The target was a bacterial protein annotated as phage tail assembly chaperone protein, E, or 41 or 14, possibly represented by a single domain.

Target sequence: MAYQIEVKQIKPFPVAEFEVTVSGKTQTTHIVSLEESYFKKLTEGRITAEKLVYLSFEFLLDREPNTSILKRFNLREINHYFPEYENEIVTMF

Starting minibinder sequence: NHLMTPEEKSALAQEIKDAAKAEDAEALEEFIARLQELMEEAEEAMAELAEIIAGADDEYRDYYEQQSNRYRWQYHFLEYYLNYAQRKLREL

Co-folded model of the target and the binder:
């Protein structure tokens, strides 16, 4: 299933928020919060916050349909549920 | 029916990794049984929520659907460590 992912930042750091629209069989919209400390820890400045959120949705969509992704969550929560996330996402930078 | 906190998930994950590092087959077997029990509990919670969602007004349906999605994400966490523990046990 091919998905179209659009990421728009709607609140700035130190707790940024992103509106993510995923278009596939159906369209879903998600609000993702991202703490600046987590962003810097995970990326070490190698990519933008928008790119990190985009890649994170690619990771999630490889594992589940967009209708099963939480409507609102903090990006740090992904690793709580998908323990492989932090190791795999850094290979995608 | 219980959604694990991040702290509870982290502690459980660390205990399982420690058992694998110690090559403790008995501990790994106990964790496998515990993970299977927790997975059954998550499935029961999702089944319960499905009944609530079927009867819910539109106003409350989203809330219960998001709760069900959290249990499904928890199920993934539990399944990940079940597969991990089973693999480590086979490698002993």
């Amino acid at each position: 299933m091919a998905y179209q992912i659009e990421v728009k930042q709607i609140k700035p750091f130190p707790v940024a928020e992103f509106e993510v629209t995923v278009s596939g069989k159906t369209q879903t919209t998600h609000i993702v919060s991202l703490e600046e400390s987590y962003f810097k820890k995970l990326t070490e400045g190698r990519i933008t916050a928008e790119k990190l959120v985009y890649l994170s949705f690619e990771f999630l969509l490889d594992r589940e349909p967009n209708t099963s992704i939480l409507k609102r969550f903090n990006l740090r929560e992904i690793n709580h549920y998908f323990p492989e996330y932090e190791n795999e996402i850094v290979t995608m930078f | 029916n219980h959604l694990m906190t991040p702290e509870e998930k982290s502690a459980l994950a660390q205990e399982i990794k420690d058992a694998a590092k110690a090559e403790d087959a008995e501990a790994l077997e106990e964790f496998i049984a515990r993970l299977q029990e927790l997975m059954e509990e998550a499935e029961e919670a999702m089944a319960e929520l499905a009944e609530i969602i079927a009867g819910a007004d539109d106003e409350y349906r989203d809330y219960y659907e998001q709760q069900s999605n959290r249990y499904r994400w928890q199920y993934h966490f539990l399944e990940y460590y079940l597969n991990y523990a089973q693999r480590k046990l086979r490698e002993l």

All structures and outcomes described here were predicted by computation, and none was measured in an experiment.

The first candidate carried p.Phe77Tyr, which was predicted to be severely damaging. Phe77, in the binder's third helix, had packed against target Tyr81 and Pro83, but with tyrosine there the complex could not be modelled with confidence. Since tyrosine adds only a hydroxyl group, the site may have lacked room for it or a partner to satisfy it. The starting design remained the parent sequence.

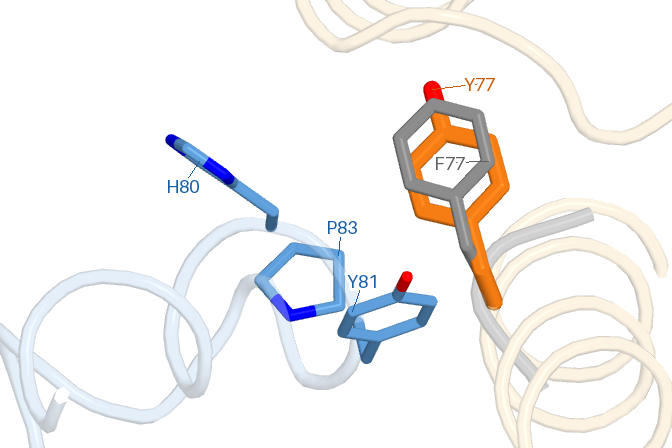
The p.Phe77Tyr substitution near target His80, Tyr81 and Pro83, with the old side chain in gray, the new one in orange and target residues in blue. Each close-up shows one of several predicted models, with close polar atoms joined by dashes; the discussion ignores those that don't recur across predictions.

The pair p.Lys9Tyr + p.Trp73Lys was expected to hurt. Lys9, in the binder's first helix, had rested on target His80. Trp73, in the third, had lain against target Leu60, Glu64, Ile69, Leu70, Tyr81 and Phe82, with hydrogen bonds to Glu64 and the Ser68 backbone. No reliable binding geometry emerged. A flexible, charged lysine seems a poor replacement for a broad ring on this largely hydrophobic patch, although the two substitutions were not separated. Both were discarded.

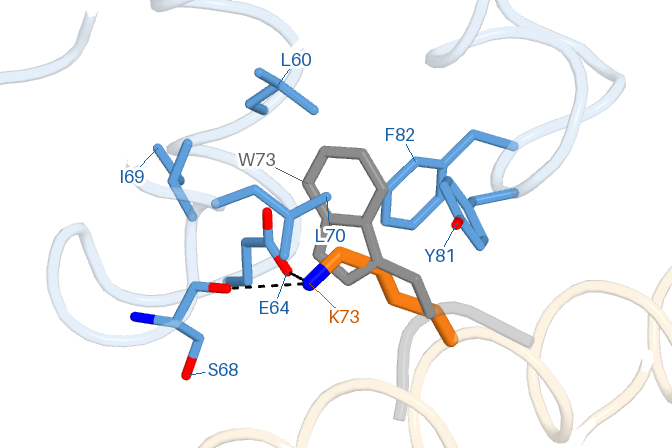
The p.Trp73Lys substitution with target Leu60, Glu64, Ser68, Ile69, Leu70, Tyr81 and Phe82.

With p.Lys9Leu, the modelled interface improved greatly. Whereas lysine had touched target His80, leucine packed against target Tyr81, plausibly because a compact nonpolar side chain can cover an aromatic ring without burying a charge. The gain came even though binder Arg70 lost its hydrogen bond to target Tyr81, and binder Trp73 lost both its bond to the target's Ser68 backbone and its contact with target Ile69. This candidate became the parent sequence.

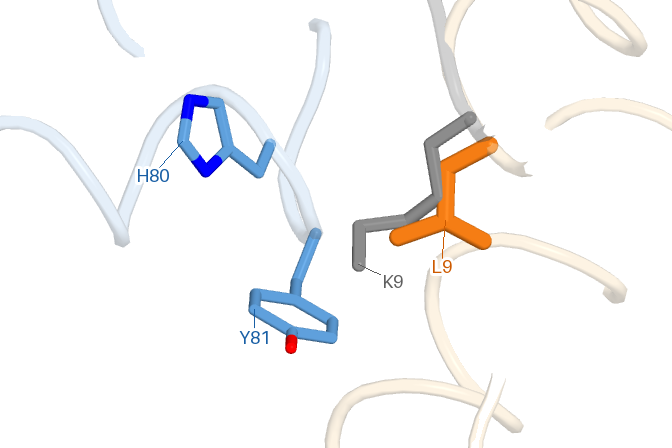
The p.Lys9Leu substitution beside target His80 and Tyr81.

Next, p.Arg70Tyr was predicted to be advantageous. In the binder's third helix, Arg70 had packed on target Leu70 and formed a salt bridge with Glu77. Tyrosine kept the Leu70 contact, packed against target Glu77 and Tyr81, and hydrogen-bonded to Glu77. Binder Gln66 and Asn69 also reached target Leu70, and Gln66 gained a hydrogen bond to the target's Arg72 backbone. Broader packing apparently outweighed the lost charge pair, and Tyr70 joined Leu9 in the parent sequence.

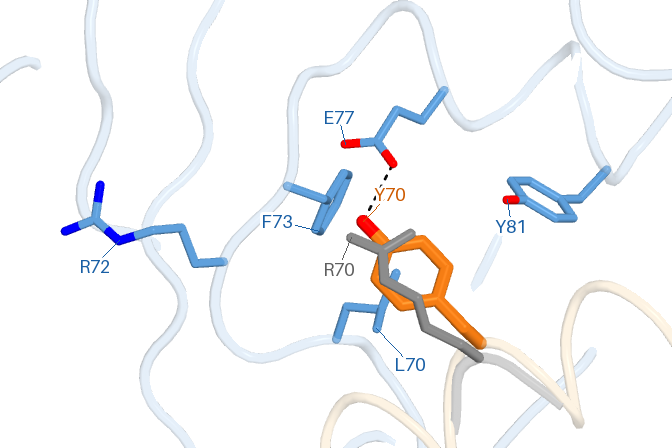
The p.Arg70Tyr substitution among target Leu70, Arg72, Phe73, Glu77 and Tyr81.

The substitution p.Asn83Asp was predicted to be tolerated, with no real gain. Neither the amide nor the acid at this third-helix position made lasting contact with the target, so the parent sequence was kept.

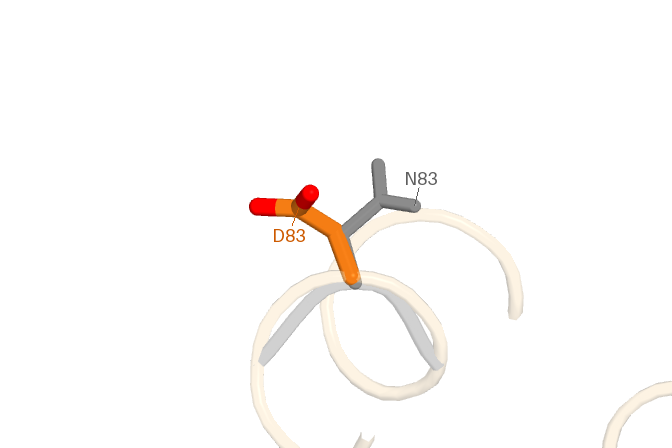
The p.Asn83Asp substitution, with no target residue close enough to draw.

Under p.Pro6Asp + p.Tyr80Phe, the modelled interface deteriorated sharply. Aspartate, in the binder's first helix, still touched target His80 as proline had. In the third helix, Tyr80 had contacted target Pro83 and Glu84, whereas phenylalanine kept only Pro83. Binder Phe77 lost target Pro83, and binder Trp73 exchanged target Glu77 for Glu64. Either the new charge or the missing hydroxyl could have been responsible, and neither substitution was retained.

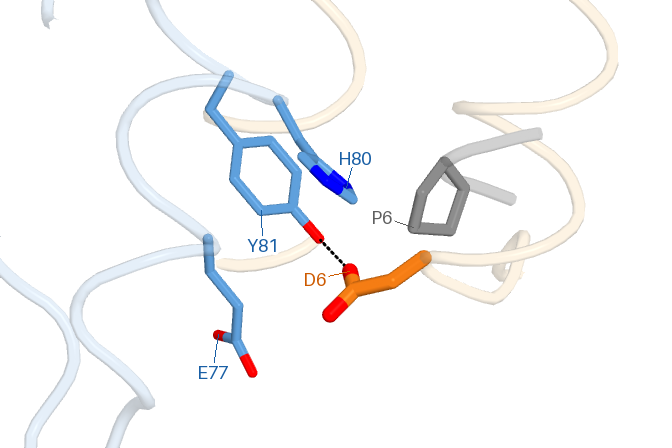
The p.Pro6Asp substitution near target Glu77, His80 and Tyr81.

The first-helix pair p.Pro6Leu + p.Leu9Phe was expected to hurt badly. The binder's positions 6 and 9 still met target His80 and Tyr81, respectively, but binder Phe77 again lost its contact with target Pro83. Bulkier side chains may have shifted the binder, although so small a change in contacts did not fully explain the result. The parent sequence stood.

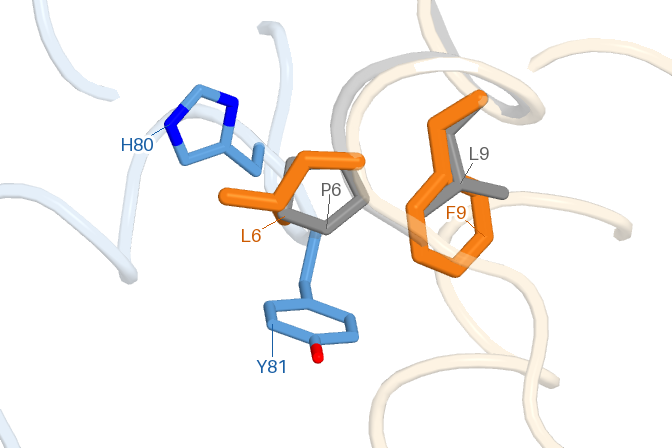
The p.Pro6Leu + p.Leu9Phe substitutions beside target His80 and Tyr81.

The combination p.Pro6Ala + p.Tyr81Met was predicted to be highly damaging. Alanine preserved the contact with target His80. Binder Tyr81, in the third helix, had packed on target Pro83, but methionine found no steady partner, and binder Trp73 lost target Glu77. Aromatic rings stack well on proline, which offered one explanation. However, this candidate shared the loss of Pro6 with the preceding two, so proline's rigidity might also have mattered. It was set aside.

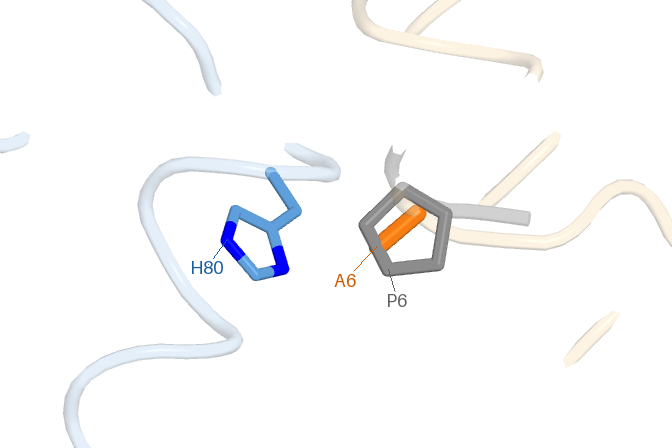
The p.Pro6Ala substitution next to target His80.

With p.Arg34Glu, the modelled interface was essentially unchanged. This position in the binder's second helix did not engage the target with either charge, and arginine was kept.

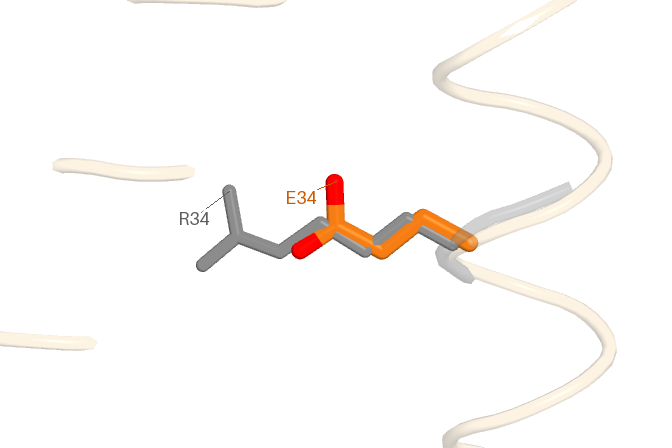
The p.Arg34Glu substitution, with no target residue nearby.

The third-helix pair p.Asn69Ile + p.Tyr75Arg was expected to help. Binder Asn69 had touched target Ser68 and Leu70, and isoleucine added target Ile69, suiting the nonpolar side chains of this loop. Binder Trp73 regained target Ile69 and its hydrogen bond to the Ser68 backbone, while losing its bond to Glu64. Binder Gln66 gave up target Leu70 and the Arg72 backbone. Position 75 had no steady target contact before or after, making isoleucine the likelier contributor, though it was not tested alone. Both substitutions entered the parent sequence.

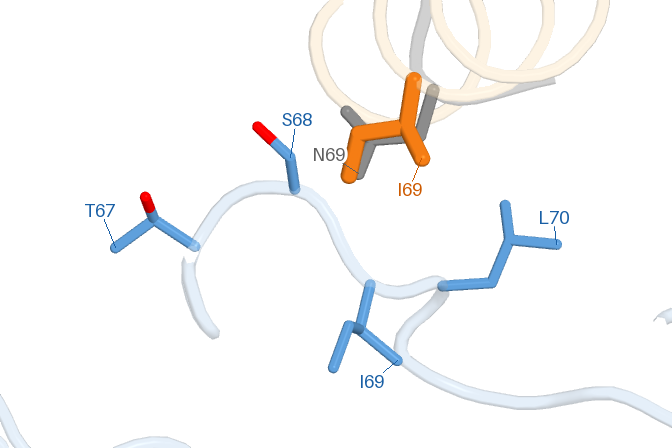
The p.Asn69Ile substitution against target Thr67, Ser68, Ile69 and Leu70.

A charge reversal in the binder's first helix, p.Lys21Glu, was predicted to be neutral. Neither side chain had a regular partner on the target, and the substitution was not adopted.

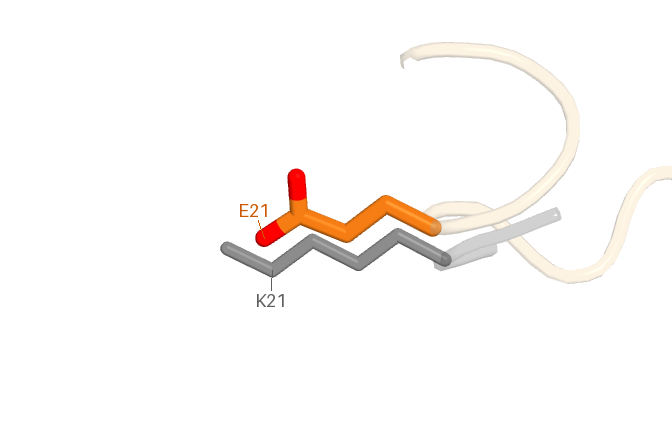
The p.Lys21Glu substitution, with no target residue in range.

Removing a hydroxyl through p.Tyr84Phe was expected neither to help nor to hurt. Unlike binder Tyr80 one helical turn earlier, neither ring at position 84 consistently reached the target. Tyrosine stayed.

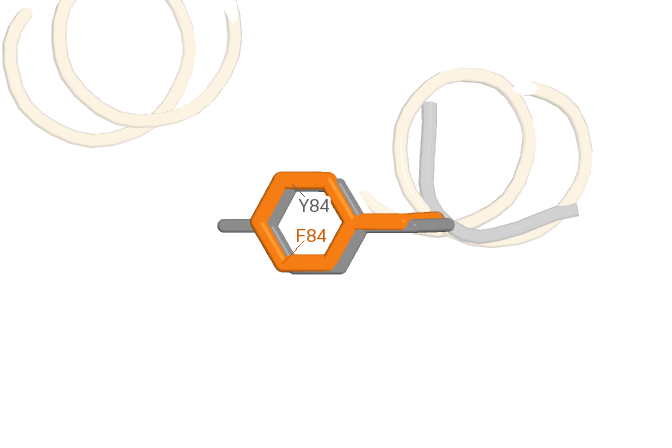
The p.Tyr84Phe substitution, with no target residue close by.

The pair p.Ser10Gln + p.Ile16Val was predicted to be tolerated. Lengthening one first-helix side chain and shortening another created no stable target contact where there had been none, and the parent sequence was unaltered.

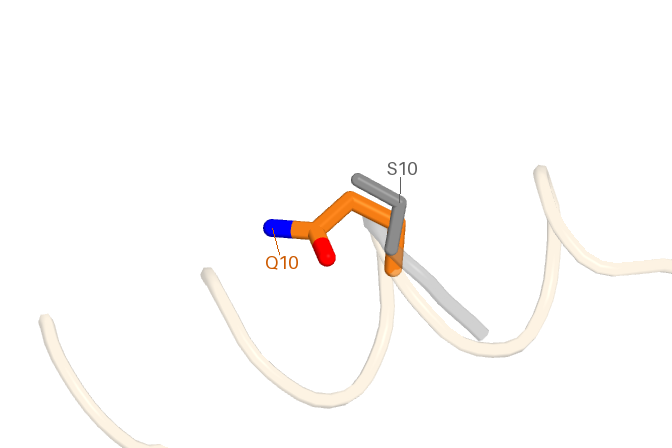
The p.Ser10Gln substitution, with no target residue near enough to show.

After p.Asp62Glu, the modelled interface was about as good as before. Aspartate in the binder's third helix had made no persistent contact, and the longer glutamate only grazed target Lys71. It was not carried forward.

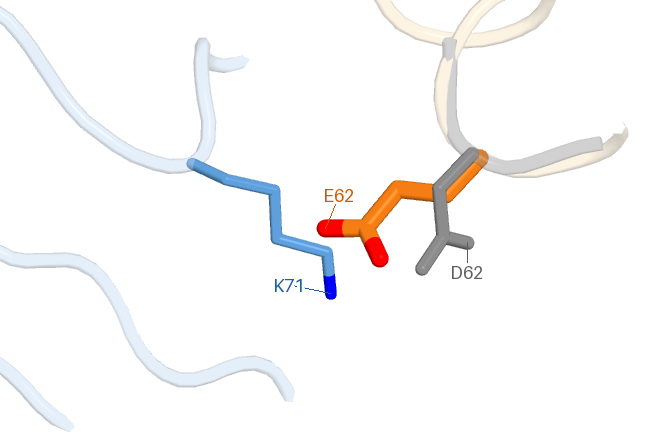
The p.Asp62Glu substitution near target Lys71.

Combining p.Ala11Gln + p.Arg34Glu was expected to make little difference. These positions, in the binder's first and second helices, stayed clear of steady contact with the target, and both were left as they had been.

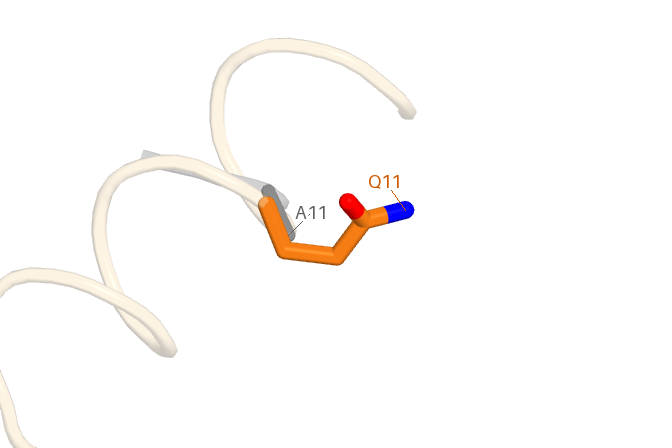
The p.Ala11Gln substitution from the paired candidate, with no target residue nearby.

On its own, p.Ala11Gln was predicted to be tolerated as well. Glutamine engaged the target no more than alanine had, which argued against opposing effects having cancelled in the pair. Alanine was retained.

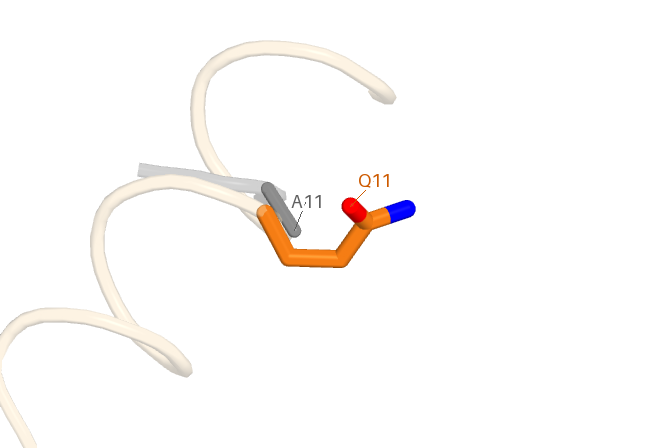
The p.Ala11Gln substitution alone, with no target residue in range.

With p.Asp62Glu + p.Asn83Asp, the modelled interface neither improved nor deteriorated appreciably. Binder Glu62 now packed against target Lys71 and formed a salt bridge that aspartate had not, while position 83 remained unengaged. A charge pair at the rim of an interface competes with water, which may explain why this one added little. The parent sequence was kept.

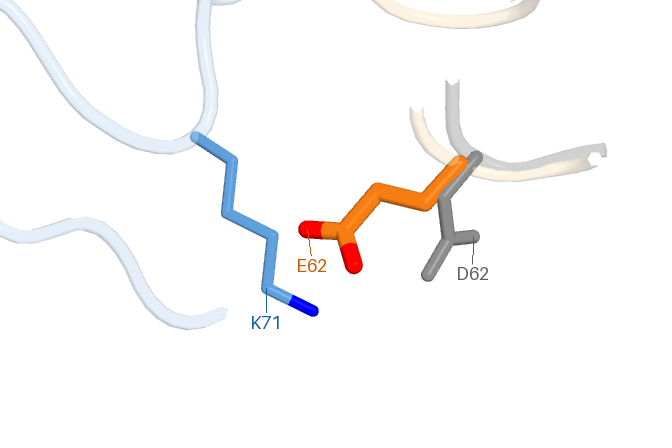
The p.Asp62Glu substitution from the paired candidate, beside target Lys71.

Tested singly on the current parent sequence, p.Asn83Asp was again predicted to be neutral. The binder's position 83 still had no steady target partner, and asparagine remained.

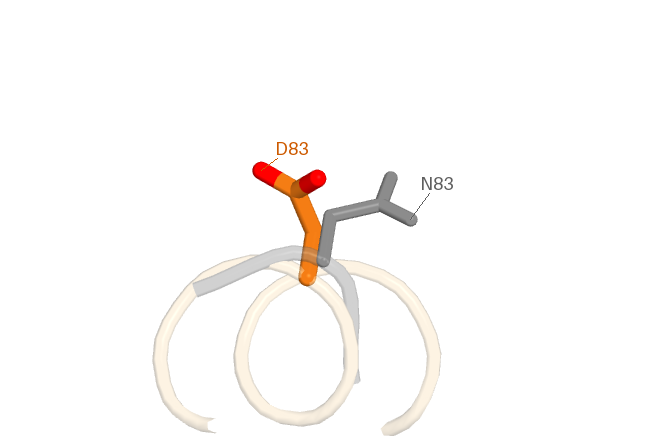
The p.Asn83Asp substitution, with no target residue close enough to show.

The third-helix pair p.Ile69His + p.His76Ile was predicted to be damaging. Histidine at binder position 69 kept target Ser68 and Leu70 but lost target Ile69. Isoleucine at position 76 still packed on target Phe82 but could not make the hydrogen bond that His76 had formed with Glu84. Binder Trp73 lost target Ile69 and the Ser68 backbone bond. Binder Gln66 traded packing on target Lys71 for Leu70 and a bond to the Arg72 backbone, and binder Tyr70 gained target Glu77. Each substitution seemed to put the wrong polarity at its site, but their effects could not be separated, and both were dropped.

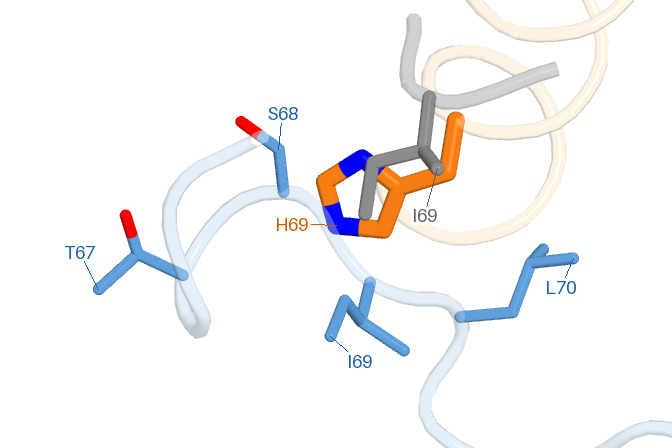
The p.Ile69His substitution against target Thr67, Ser68, Ile69 and Leu70.

The best design overall therefore carried p.Lys9Leu + p.Asn69Ile + p.Arg70Tyr + p.Tyr75Arg. It was predicted to be far better than the starting design, with a confidently modelled interface.

Final minibinder sequence: NHLMTPEELSALAQEIKDAAKAEDAEALEEFIARLQELMEEAEEAMAELAEIIAGADDEYRDYYEQQSIYYRWQRHFLEYYLNYAQRKLREL

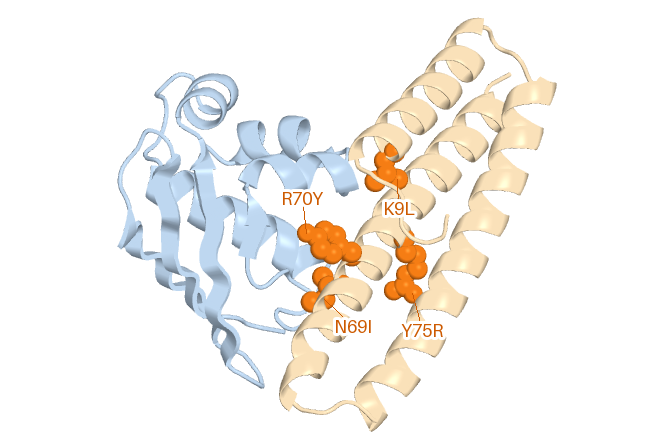
The final complex, with the target in pale blue, the binder in pale orange and side chains that differ from the start as orange spheres.

The predictions favored a binder whose third helix covered the target's hydrophobic patch with nonpolar and aromatic side chains. Binder Trp73 lay at the center, against target Leu60, Ile69, Leu70, Tyr81 and Phe82. Beside it, the favored residues were an aliphatic isoleucine at position 69 for the target's Ser68 to Leu70 loop, a tyrosine at 70 for target Leu70 and Tyr81, and a phenylalanine at 77 for target Tyr81 and Pro83. Tyr70's hydrogen bond to target Glu77 did not persist in the final model, suggesting that its packing mattered more. Binder Tyr80 and Tyr81 added rings against target Pro83, while the first helix supplied Pro6 against target His80 and a compact, nonpolar Leu9 against target Tyr81.

Polar groups complemented this packing. Binder Gln66 hydrogen-bonded to the target's Lys71 backbone, binder Arg72 engaged target Glu64 and Ser68, and binder His76 bonded to target Glu84. An extra salt bridge to target Lys71 offered no predicted gain, nor did candidates altered only away from the interface.

The clearest thing to avoid in the predictions was a hydroxyl on binder Phe77. With less certainty, because these changes came in pairs, the predictions also disfavored replacing binder Pro6, Trp73, His76, Tyr80 or Tyr81, placing an aromatic ring at position 9, or putting histidine at position 69.